# Side-chain chemistry of a minibinder against a Pseudomonas Lar family protein

The surface of the Lar family restriction alleviation protein from Pseudomonas mixes charged, polar and nonpolar groups across strands and loops. A binder must cover the nonpolar patches while replacing the hydrogen bonds that polar groups give up with water.

Target sequence: MAALACSQCGALPERRLDPNSDMRVYACTGCKHRGELTTSEARALASWNLINDPDLPRHGCKPSPAPRFRQRAGLWGAYCSCGFDDAGYHSLEGARAGWARALR

Starting 89-residue minibinder: VDESKNYYYFWAGDELLRFDKKTGELLKVWEKDEDDNYIKLKKPIAKSKKQARKIFRKLLKVAKEKGYYDENYFEGYTSYEDFLKIISQ

Folding the sequences together gives this model.
Amino acid sequence: MAALACSQCGALPERRLDPNSDMRVYACTGCKHRGELTTSEARALASWNLINDPDLPRHGCKPSPAPRFRQRAGLWGAYCSCGFDDAGYHSLEGARAGWARALR
Amino acid sequence: VDESKNYYYFWAGDELLRFDKKTGELLKVWEKDEDDNYIKLKKPIAKSKKQARKIFRKLLKVAKEKGYYDENYFEGYTSYEDFLKIISQ
């Protein structure tokens, strides 16, 4: 499975290893967008591709940007740069599903 | 909860905790600031190995209870509020 380009800025991600915690993450080389920090290489890549999926719905503002996902206070959320968001999910998949529901 | 060969990992709010399976050491190894920057740490959160194992068992129990909603969305978080309750006991 190949890593998708960042949905926020189009740059390719970099796989980063954390020597302190045996964790890895796919993080954008051009901005702060990043997937899940995890001990599983497969999960790190999958979570990056989950949030950068070009088929994710977009908030209807101008310029209608792709959502950014982030984990805050242990909870995942999806965020439009205009300020619209849907957060408070215990998983990235939950945040993704919530975002899709919020924009239907 | 996330698991590697030697460690269990728990998110407690914006803090990442690591339990060493061999030594029983429980450390705070990451926290996030308000700008989502990860700050690397190596901070003990227990006064003793005995206390660390007690906290770990409680963390694992809470994570299993709250992280098993769906096999496709497995997640082992401990909320910051629950974490504070655990360490205060």

All structures and outcomes here are model predictions, untested by experiment. The starting design had no reliably predicted pose. Each variant was compared with its parent, the best design up to that point. Mutations always refer to the binder.

## 1. K32S, N72K

With K32S and N72K, predicted binding was better than for the starting design. A pose emerged in which S32, on strand 3, grazed target R34, while loop residue K72 made no lasting contact. These sparse contacts did not explain the gain. Both mutations were kept.

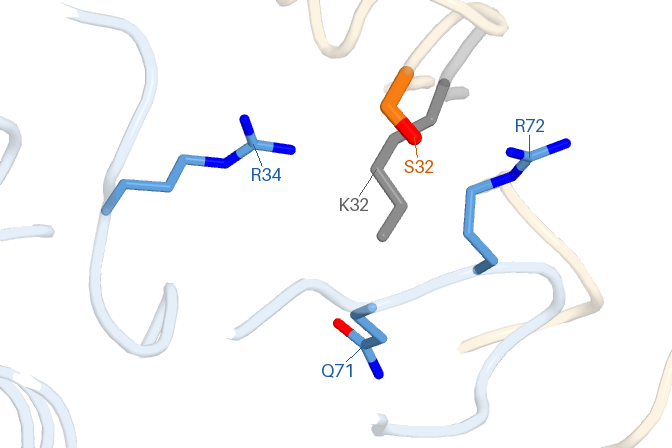
K32S near target R34, Q71 and R72, with the old side chain gray, the new one orange and target residues blue. In every panel, a dashed line is a polar contact in that particular model; the text goes by what most predictions agree on, which may be fewer bonds.

## 2. F19Y, W30Y, D35N, Y69L

Together, F19Y, W30Y, D35N and Y69L seemed favorable to binding in the model. On strand 3, W30 had rested against target L37; Y30 retained that contact and added packing and a hydrogen bond to target D18, plausibly through its hydroxyl. N35 lost a backbone hydrogen bond to target K32, and positions 19 and 69 remained without steady contacts. All four were carried forward, their individual contributions unresolved.

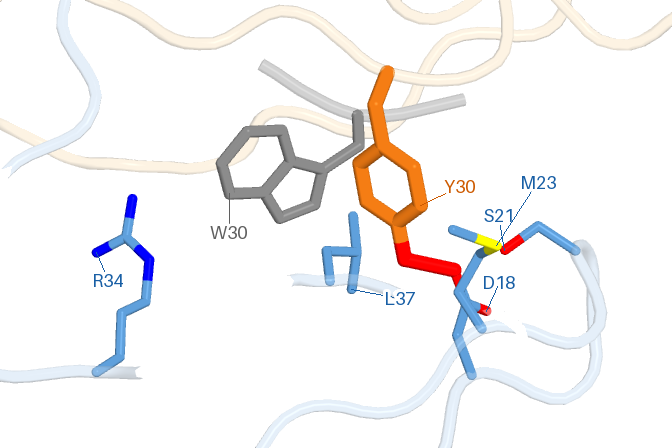
W30Y beside target D18, R34 and L37.

## 3. R18K, D36E, F74L, E75D

Under R18K, D36E, F74L and E75D, predicted binding was far worse. No dependable pose remained. In the parent, D36 on strand 4 had formed salt bridges with target R68 and R70, F74 had packed against target H90, and E75 had paired with target R101. Preserving charge while changing reach may have been insufficient.

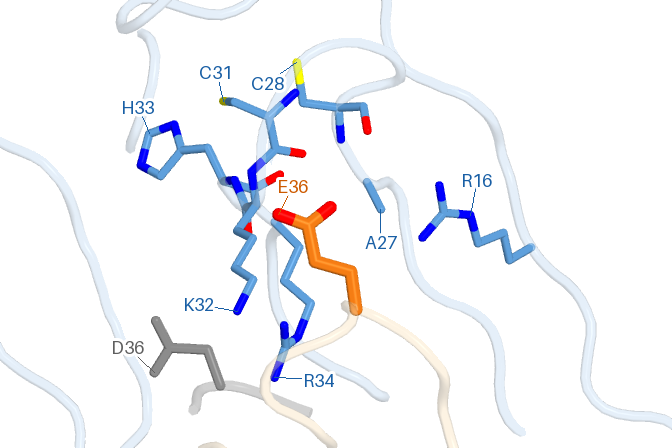
D36E near target K32, H33 and R34, overlaid on the parent's pose.

## 4. E3D, D14E, E34K, G76A

The variant with E3D, D14E, E34K and G76A was predicted to be a much weaker binder. Its placement became uncertain. Among these loop residues, E3 had hydrogen-bonded through its backbone to target T39, and D14 had contacted target A73. E34K put a positive charge near target R70 and R72, one possible cause.

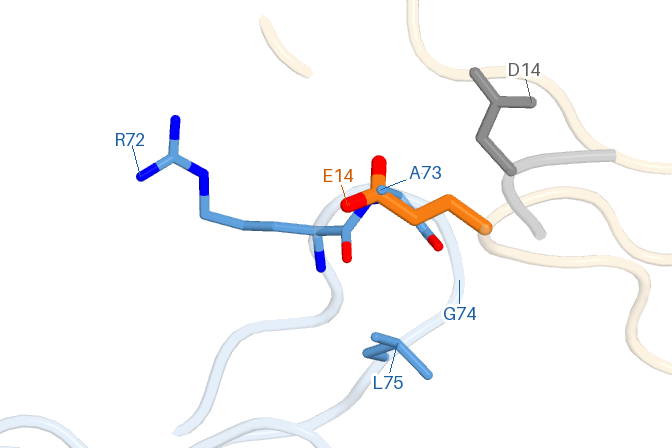
D14E near target R72, A73, G74 and L75, overlaid on the parent's pose.

## 5. L16R, Y73A

Compared with the parent, the binder carrying L16R and Y73A showed a large loss of predicted affinity. It had no well-defined pose. Alanine removed the loop aromatic that had covered target G88 and Y89, while arginine introduced charge on strand 2, near nonpolar target M23 and L37. Either could have been responsible.

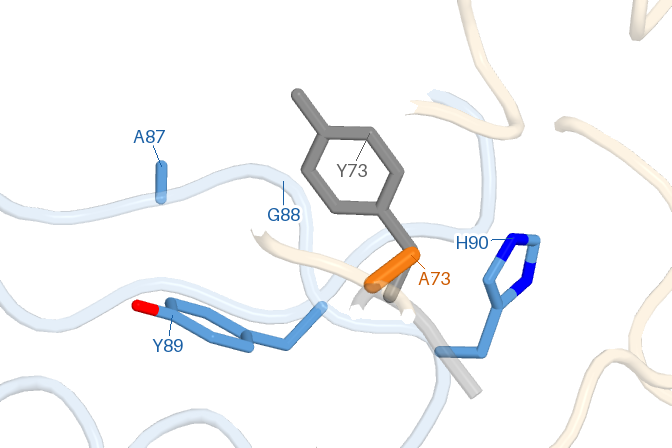
Y73A beside target G88, Y89 and H90.

## 6. S4L, Y80D

With S4L and Y80D, the binder underperformed the parent in the prediction. Loop residue S4 had hydrogen-bonded to target D22; leucine, lacking a hydroxyl, kept only the packing against target T39. Binder E3 also lost its bond to that threonine. Position 80, in helix 2, had no steady contact either way.

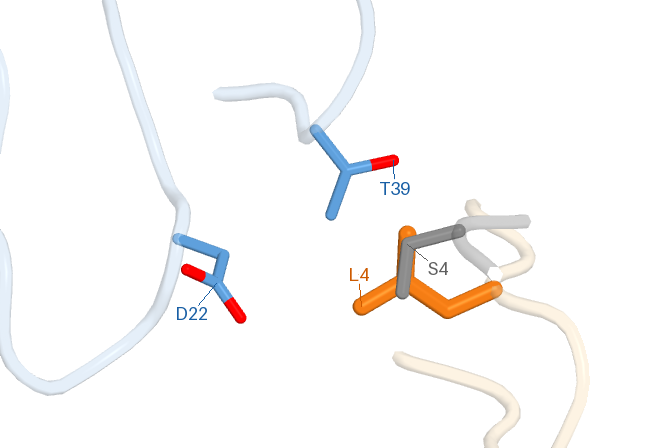
S4L beside target D22 and T39.

## 7. D36V

D36V alone gave worse predicted binding than the parent. Valine packed against target R34 but surrendered the salt bridges to target R68 and R70, and binder Y38 lost its packing on that same R34. This basic patch apparently favored a carboxylate over a nonpolar group.

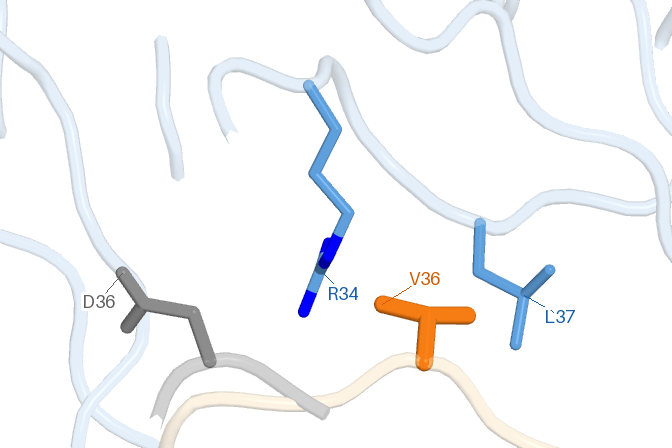
D36V near target R34 and L37, with the parent overlaid on the new pose.

## 8. S4N, R18K

Placed in the parent, S4N and R18K appeared unfavorable to modelled binding. N4 only brushed target T39, and the hydrogen bonds from binder positions 4 and 9 to target D22 both disappeared. K18 gained marginal contact with target N20 and S21. Alongside S4L, this suggested that serine's small size and hydroxyl both mattered.

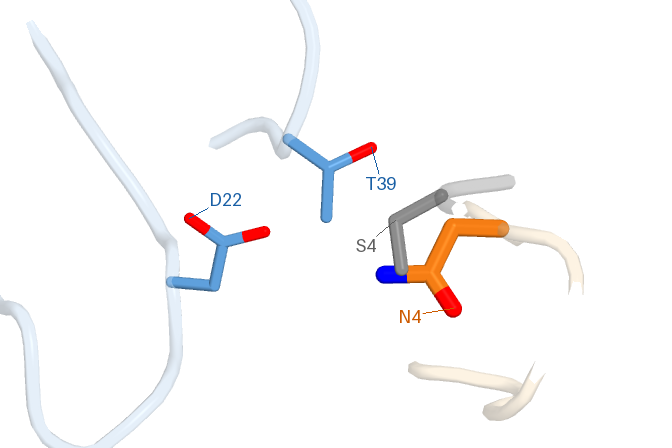
S4N beside target D22 and T39.

## 9. D2T, Y9N, Y38P, E75N

Under D2T, Y9N, Y38P and E75N, computed binding was much worse. The pose was no longer resolved. D2 had hydrogen-bonded to target T38 and T39, Y9 to target D22, and Y38 to target Q71. The mutations also removed E75's charge and put proline in strand 4, leaving several plausible causes.

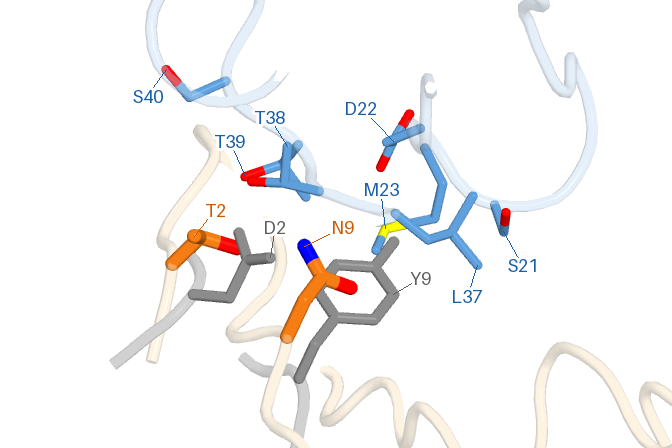
D2T and Y9N near target D22, M23, T38 and T39, overlaid on the parent's pose.

## 10. G13R

The G13R variant was predicted to be a far stronger binder. Loop residue G13 had made a backbone hydrogen bond with target G74; arginine instead packed against target L75, presumably using its aliphatic stem. Binder Y30 gained a hydrogen bond to target N20, and binder S32 one to the backbone of target A73. The benefit may therefore have come from a broader reseating of the interface. This variant became the parent.

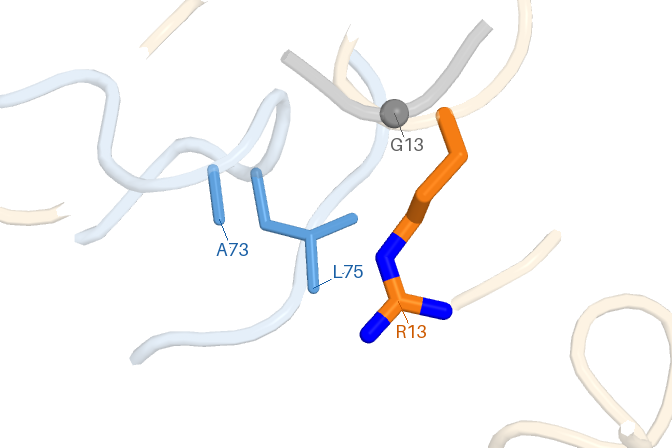
G13R beside target A73 and L75.

## 11. S32W

Relative to the new parent, S32W brought a large drop in predicted affinity. Serine had sat against target A73, hydrogen-bonding to the backbone there and at target G74. With tryptophan no credible pose was found, probably because this close approach left no room for an indole.

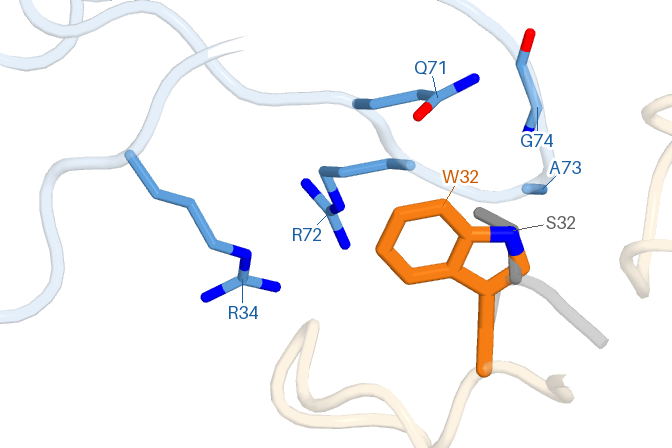
S32W near target R72, A73 and G74.

## 12. L16V, E71R

The binder with L16V and E71R fell far short of the parent in the model. Light contacts were lost, from L16 to target M23 and L37 and from E71 to target H90. Binder W11 shifted from target Q71 to L37, and binder Y30 exchanged its hydrogen bond to target N20 for one to S21, suggesting a displaced sheet.

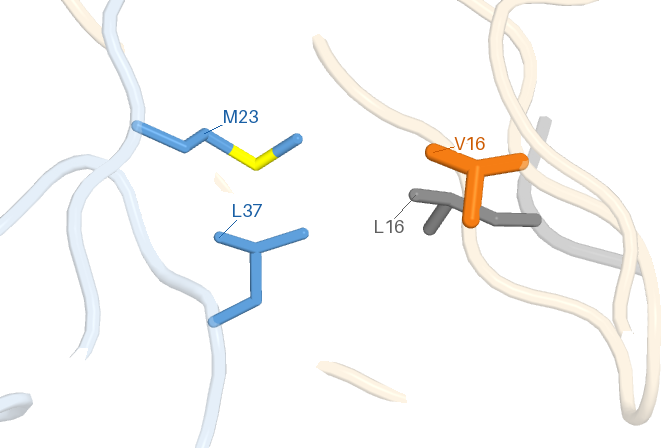
L16V near target M23 and L37.

## 13. E3L, W11V, D14S, V29Q

E3L, W11V, D14S and V29Q together gave far worse predicted binding. The binder could not be placed reliably. W11 had packed against target Q71, D14 against target A73 and V29 against target N20, while E3's backbone had bonded to target T39. The loss could not be assigned to one mutation.

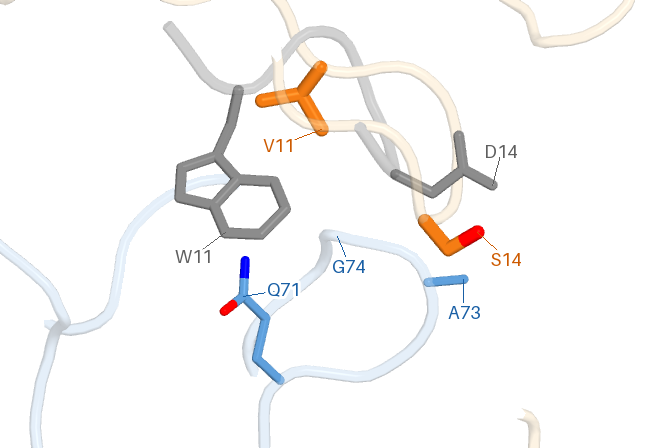
W11V and D14S near target Q71, A73 and G74, overlaid on the parent's pose.

## 14. L16G

On its own, L16G seemed highly unfavorable to predicted binding. No convincing pose survived, although leucine had only skimmed target M23 and L37. Given the arginine and valine variants, L16 may have supported the binder's sheet, a role that target contacts would not reveal.

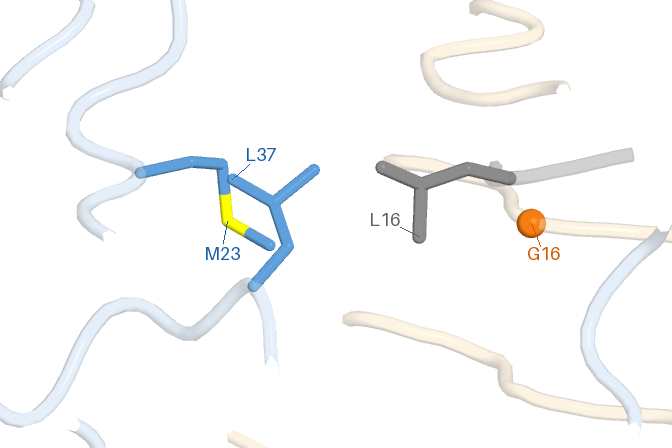
L16G near target M23 and L37.

## 15. R13G, S32L, D36G, Y38F

Under R13G, S32L, D36G and Y38F, modelled binding was far poorer. The pose became indeterminate. The mutations undid G13R, enlarged position 32, removed the carboxylate now paired with target R34, and deleted the hydroxyl of Y38, which had hydrogen-bonded to target R34 and Q71.

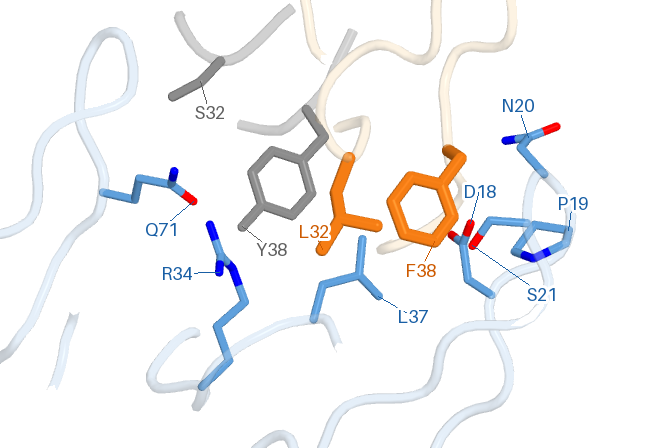
Y38F and S32L near target R34, L37 and Q71, overlaid on the parent's pose.

## 16. W11L

As a variant of the parent, W11L was expected to bind much more weakly. It lacked a trustworthy pose. Like valine, leucine was probably too small to replace the broad indole that had extended from strand 1 onto target Q71.

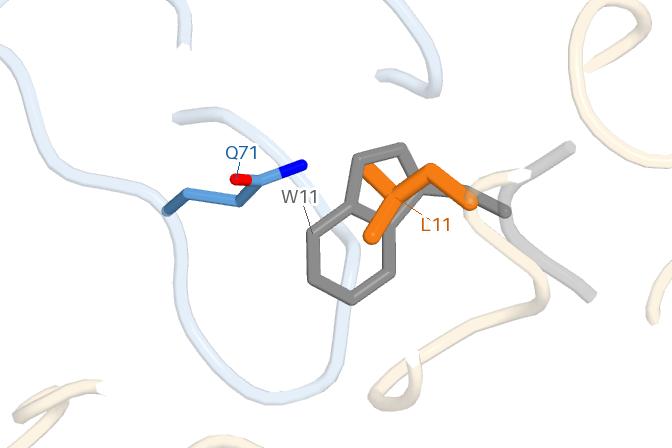
W11L beside target Q71.

## 17. E34D, Y73N

Against the parent, the binder carrying E34D and Y73N showed a steep loss of computed affinity. D34 lost the backbone hydrogen bond to target R72, N73 no longer reached target G88 and Y89, and binder R13 left target L75. As with Y73A, the missing ring was a likely but unisolated cause.

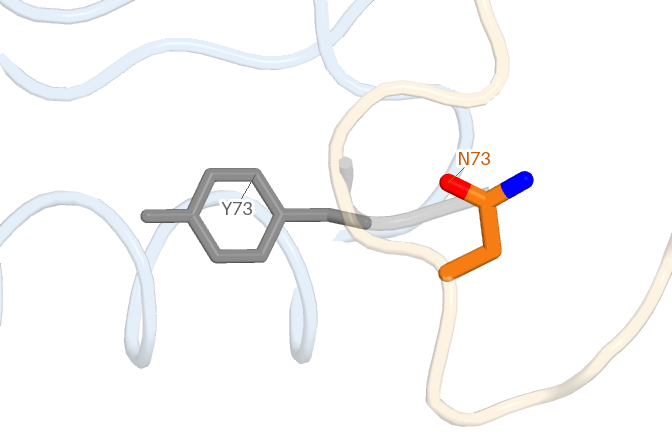
Y73N, with the parent overlaid on the new pose and no target residue close enough to be drawn.

## Final design and preferences of the site

Variant 10 was the best overall, combining G13R, F19Y, W30Y, K32S, D35N, Y69L and N72K. It had a confidently modelled interface and far better predicted binding than the starting design.

Final sequence: VDESKNYYYFWARDELLRYDKKTGELLKVYESDENDNYIKLKKPIAKSKKQARKIFRKLLKVAKEKGYLDEKYFEGYTSYEDFLKIISQ

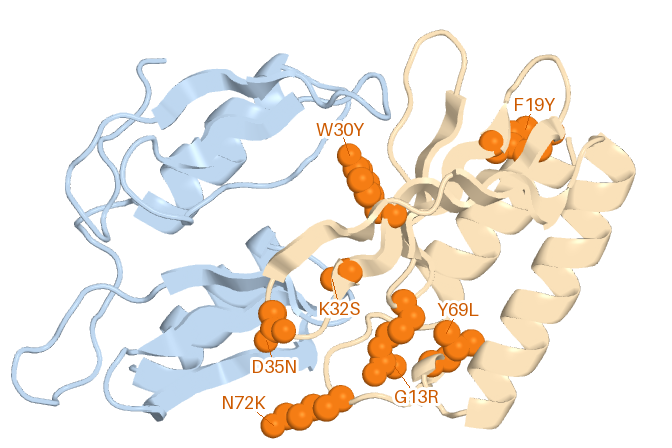
The final complex, with the target pale blue, the binder pale orange and side chains differing from the start as orange spheres.

The predictions favored a small polar residue at binder position 32, against the backbone of target A73 and G74, and aspartate at 36, facing the target's arginines. They favored arginine over glycine at 13, beside target L75, tryptophan at 11, over target Q71, and leucine at 16, possibly for structural support.

On evidence from combined mutations, they also favored binder D2 and S4 for hydrogen bonds to target T38, T39 and D22, tyrosines at 9, 30 and 38 for packing with hydrogen bonding, and aromatic rings at 73 and 74 against target G88 to H90. The changes to avoid, by these predictions, were bulk at 32, loss of charge at 36, and trimming of the aromatics or L16.